# Fitting a helical minibinder to a GON domain-containing protein

A protein surface that mixes oily patches with charged side chains poses an awkward problem: a binder must cover the former without stranding the latter away from water or a partner. This site on a GON domain-containing protein offered just such a mix, with aromatic and aliphatic residues among acids and arginines.

Target sequence: MGLRYDSYCGLNCGACPVGMANEAGDADVLKELAERWGMDVRELECAGCKSPVTAVFCSECRIRSCARERGLEFCFQCAEYPCDRLVSFSDDDAPHHSVVLKNLSRIREAGLRKWLQEQSERWSCEVCGRRFGWYSETCPGCGSVLYNSVLEERDLES

Starting minibinder, 88 residues: SRAYLFLLFNVYARMQAISPADREYMDRELQEMMREANRMRERLRREGYSEEEGERIVSEWMEPILKEMAKEVKEMQRRHVEEREQQQ

All structures and binding effects described here were computed, not measured. Each mutant carried one substitution and was compared with the reference, the best design up to that point.

## 1. D to L at position 27

D27, in the binder's second helix, only grazed target R36. The mutant underperformed in silico and was dropped. Leucine made no steady target contact, so the cost may have come from removing a negative charge near that arginine.

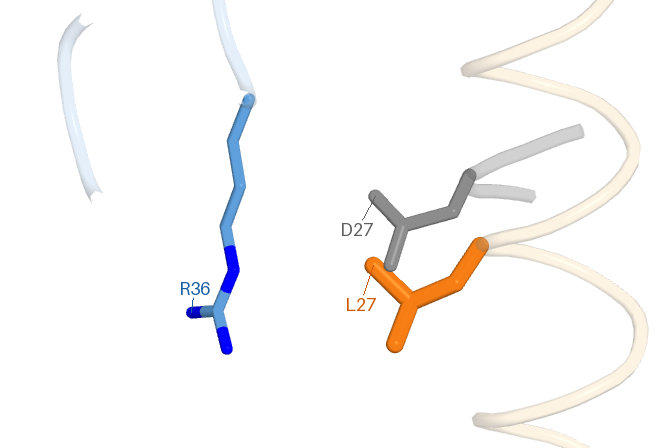
D to L at position 27 near target R36, with the old side chain gray, the new one orange and the target blue. Each close-up shows one of several predicted models, with close polar atoms joined by dashes; the text goes by what most predictions agree on, which may be fewer bonds.

## 2. E to K at position 85

E85, in the binder's third helix, formed a salt bridge with target R154. Predicted affinity was lower with lysine. Binder F6 gained contact with target C61, but K85 put a positive charge beside R154, probably turning attraction into repulsion.

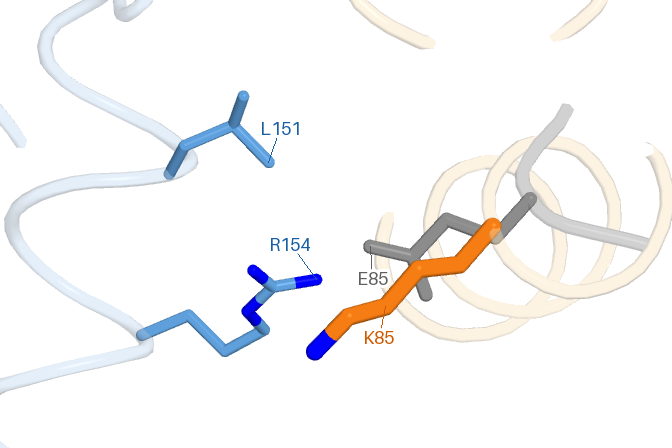
E to K at position 85, with target L151 and R154.

## 3. F to Q at position 6

F6, in the binder's first helix, packed against target F89 and H97. The mutant ranked about the same, and phenylalanine stayed. Glutamine merely brushed H97, suggesting that the aromatic packing mattered less than it appeared to.

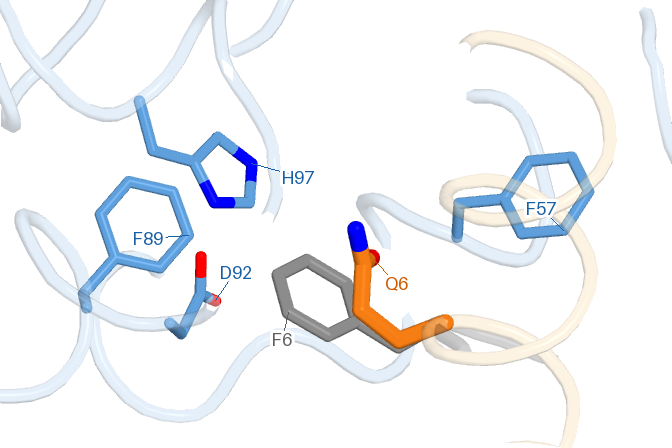
F to Q at position 6, with target F57, F89, D92 and H97.

## 4. R to H at position 84

R84, in the binder's third helix, lay against target E137 and formed a salt bridge with it. Histidine was predicted to diminish binding. It kept no steady target contact, and binder V81 lost touch with target L151. Shorter and mostly uncharged, histidine was probably a poor partner for the glutamate.

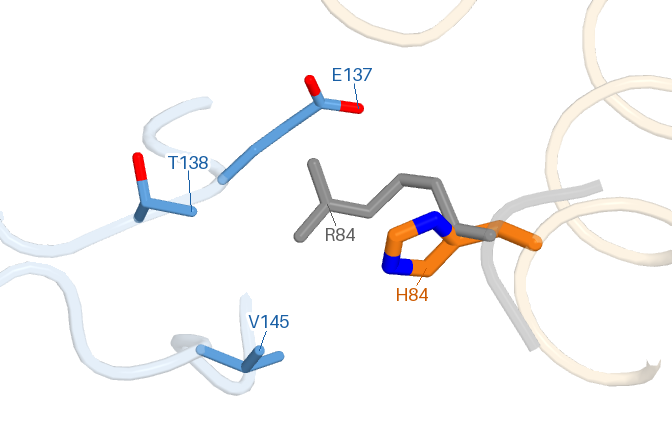
R to H at position 84, with target E137, T138 and V145.

## 5. Q to N at position 77

Q77, also in the binder's third helix, rested on target V150. Predicted affinity was essentially unchanged, and glutamine was retained. Asparagine still reached V150, so a shorter amide apparently sufficed.

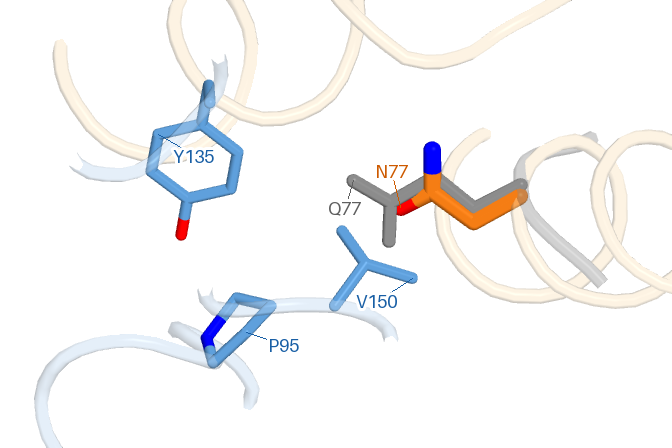
Q to N at position 77, with target P95, Y135 and V150.

## 6. R to K at position 2

R2, in the binder's N-terminal loop, made a salt bridge with target E43 and a backbone hydrogen bond to target E60. The mutant ranked worse. Lysine kept the charge but scarcely reached E43, and the hydrogen bond disappeared. In this reference, positive charge alone did not seem to be enough.

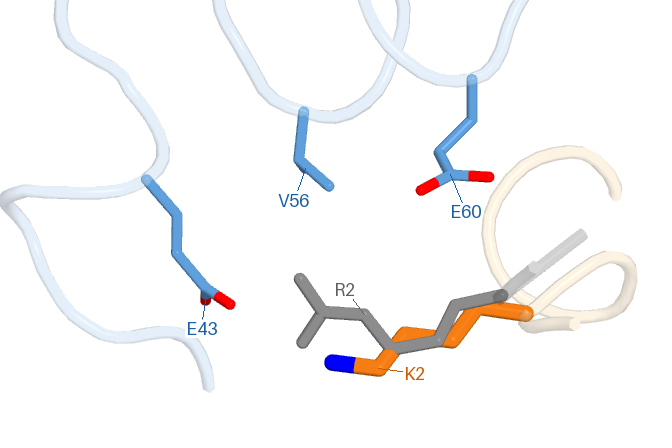
R to K at position 2, with target E43, V56 and E60.

## 7. R to Y at position 2

Tyrosine next replaced the binder arginine linking target E43 and E60. This substitution was expected to hurt. The ring packed against E60, which apparently did not make up for the lost polar contacts in this background.

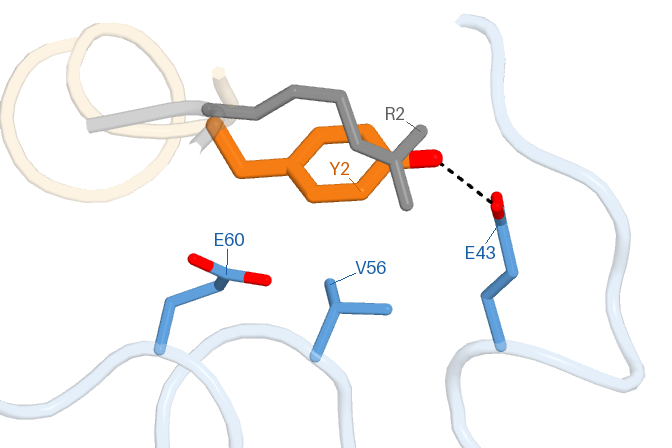
R to Y at position 2, with target E43, V56 and E60.

## 8. R to T at position 2

The same binder arginine, with its ties to target E43 and E60, became a small, polar threonine. The mutant underperformed in silico. T2 packed on E60 and hydrogen-bonded to it, but the E43 bridge was gone and binder L5 lost contact with target V56. Either loss could have contributed.

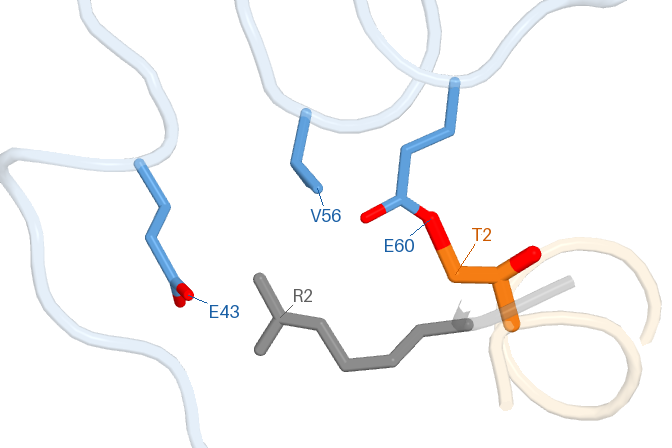
R to T at position 2, with target E43, V56 and E60.

## 9. R to L at position 84

Leucine replaced binder R84, the salt-bridge partner of target E137. Predicted affinity fell, leaving the starting design as the reference. L84 hardly touched E137, and binder A17 also lost contact with it, although binder L5 picked up target M39. As with histidine, the likely cause was the loss of a long, positive side chain facing the acid.

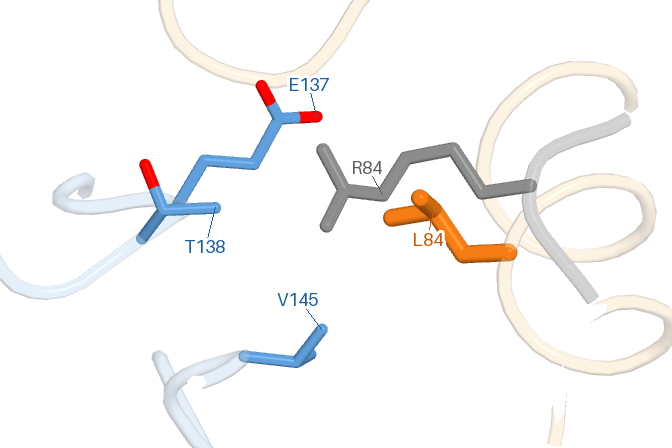
R to L at position 84, with target E137, T138 and V145.

## 10. Q to E at position 16

Q16, at the end of the binder's first helix, packed against target Y135. The mutant ranked far better and became the reference. Glutamate kept that packing and added a salt bridge to target R36. Being nearly the same shape as glutamine, it probably supplied a complementary charge without needing more room. The gain came despite lost packing of binder L8 on target W37 and binder N10 on target A94.

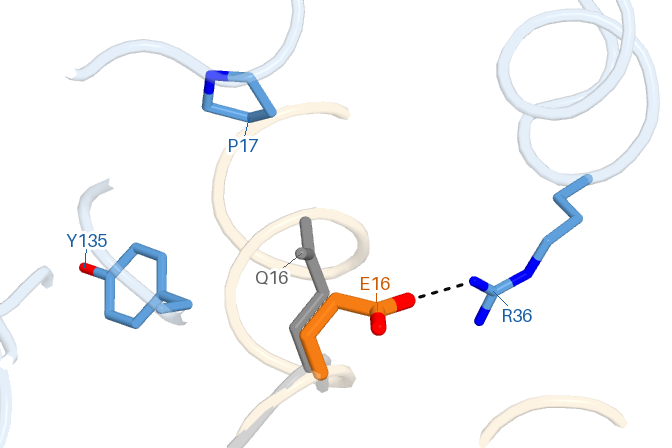
Q to E at position 16, with target P17, R36 and Y135.

## 11. R to N at position 2

In the new reference, binder R2 still bridged to target E43 but lacked the backbone hydrogen bond to E60. Asparagine left predicted affinity about level and was not adopted. It gave up the bridge and lay against E60. With E16 in place, the interface may have depended less on this loop.

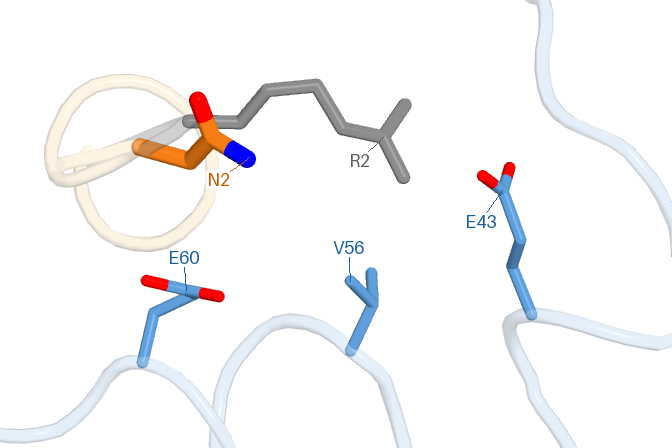
R to N at position 2, with target E43, V56 and E60.

## 12. R to F at position 2

Phenylalanine then replaced binder R2, the partner of target E43. The mutant neither outperformed nor underperformed in silico, so arginine stayed. F2 also packed on E60. Similar results from such different side chains suggested that the position had become tolerant, though no single substitution was tested in both backgrounds.

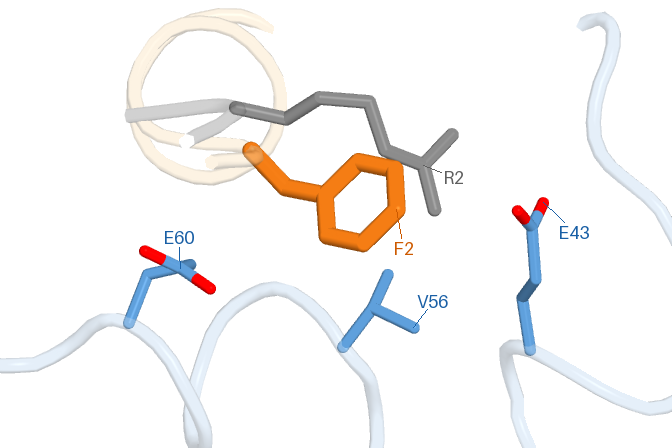
R to F at position 2, with target E43, V56 and E60.

## 13. F to Y at position 6

Binder F6 now touched target F57 as well as F89 and H97. Tyrosine was expected to make little difference and was not kept. It held on to F89 and H97 and hydrogen-bonded to the latter, but lost F57, while binder A13 lost target Y135. As with glutamine, the position seemed forgiving.

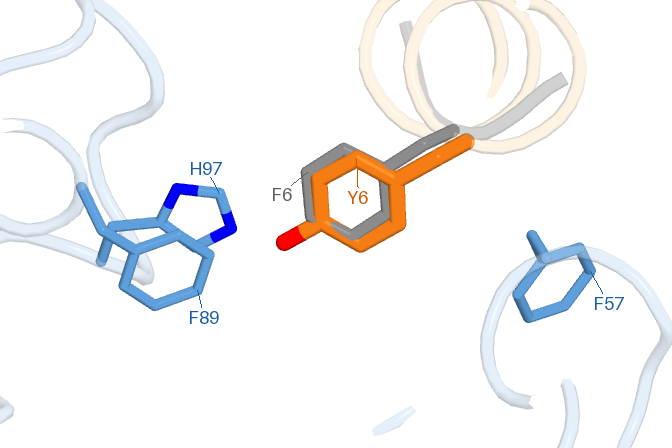
F to Y at position 6, with target F57, F89 and H97.

## 14. K to R at position 74

K74, in the binder's third helix, packed on target D93 and formed a salt bridge with target E153. The mutant ranked about level, so lysine remained. Arginine bridged to target D93, E153 and E157, while binder A13 lost contact with target Y135. Either positive residue apparently suited this acidic patch, and extra bridges brought no predicted gain.

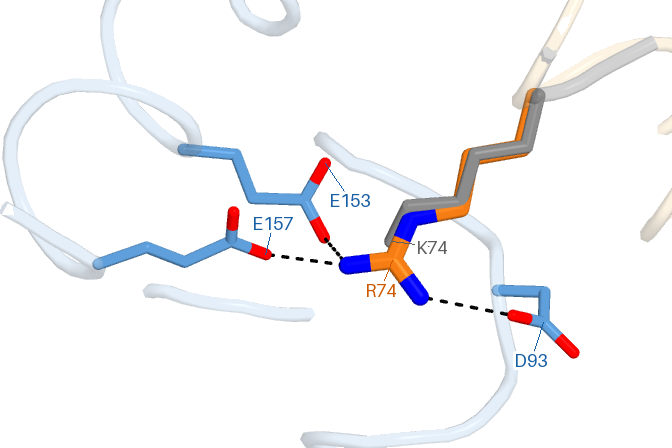
K to R at position 74, with target D93, E153 and E157.

## 15. A to F at position 17

A17, in the loop after the binder's first helix, sat against target Y135 and E137. Predicted affinity was far lower with phenylalanine. The ring kept those contacts and reached target N148 and V150, but the first helix's contacts shifted. Binder F9 traded target W134 for H96 and Y135, binder N10 regained target A94, and binder Y12 lost its packing and hydrogen bond with target R36. The bulky ring probably nudged the helix out of its seat.

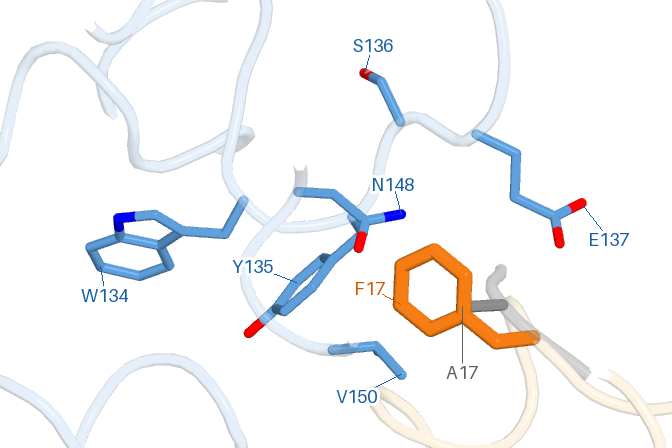
A to F at position 17, with target W134, Y135, S136, E137, N148 and V150.

## 16. N to Q at position 10

N10, in the binder's first helix, only skimmed target A94, H96 and H97. Glutamine was predicted to boost binding, and this mutant became the reference. Q10 itself just grazed A94 and H96, while binder F6 gained packing on target C61. These contacts did not clearly explain the gain, though glutamine's greater helix propensity may have helped.

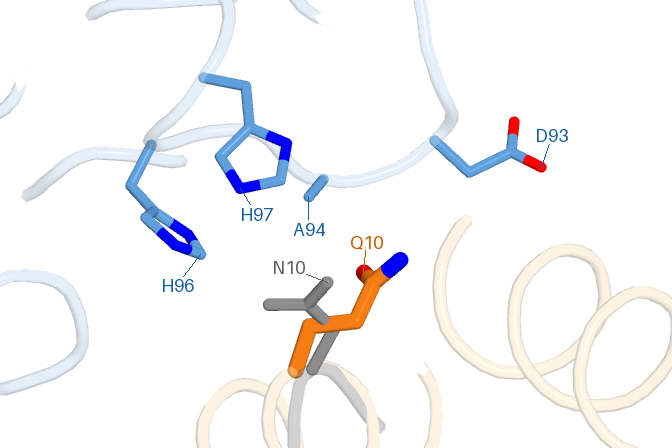
N to Q at position 10, with target D93, A94, H96 and H97.

## 17. Q to M at position 77

Binder Q77 still rested on target V150. The methionine mutant ranked worse and was discarded. M77 touched target P95 and Y135 as well as V150, but binder E16 lost its salt bridge to target R36. That loss may have outweighed the added hydrophobic packing.

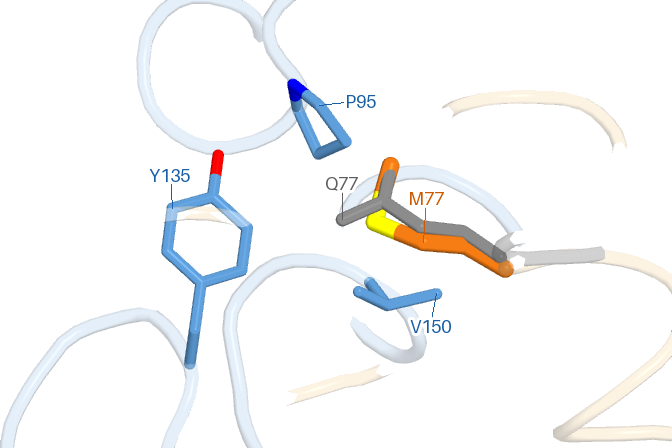
Q to M at position 77, with target P95, Y135 and V150.

## What this target wants from a binder

The best design was mutant 16, which combined Q to E at position 16 with N to Q at position 10. It ranked far better than the start, and its interface was predicted with confidence.

Final sequence: SRAYLFLLFQVYARMEAISPADREYMDRELQEMMREANRMRERLRREGYSEEEGERIVSEWMEPILKEMAKEVKEMQRRHVEEREQQQ

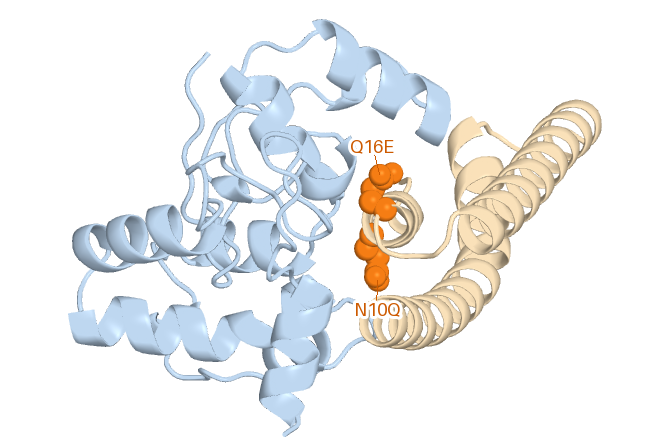
The final complex, with the target pale blue, the binder pale orange and side chains that differ from the start as orange spheres.

The predictions favored matching the target's charges: glutamate at binder position 16 and aspartate at 27 for target R36, arginine at 84 for target E137, and glutamate at 85 for target R154. Position 74 accepted lysine or arginine. They also favored small alanine at 17, glutamine at 10 and an amide at 77. Position 6 was tolerant, as was position 2 once E16 was present, although arginine did best there in the starting design.

In the model, the binder's first helix supplied much of the packing: L5 on target V56 and F57, F9 on target C16, W37, F57 and W134, Y12 on target R36 and W37, and A13 and R14 on target Y135. In the third helix, H80 hydrogen-bonded to target E137 and V81 packed on target L151. None of these binder residues was varied, so their preferences remained untested.

The predictions argued against a positive charge at binder position 85, removing the charge at 27 or 84, and adding hydrophobic bulk at 17 or 77, where extra contacts came with lost ones to target R36.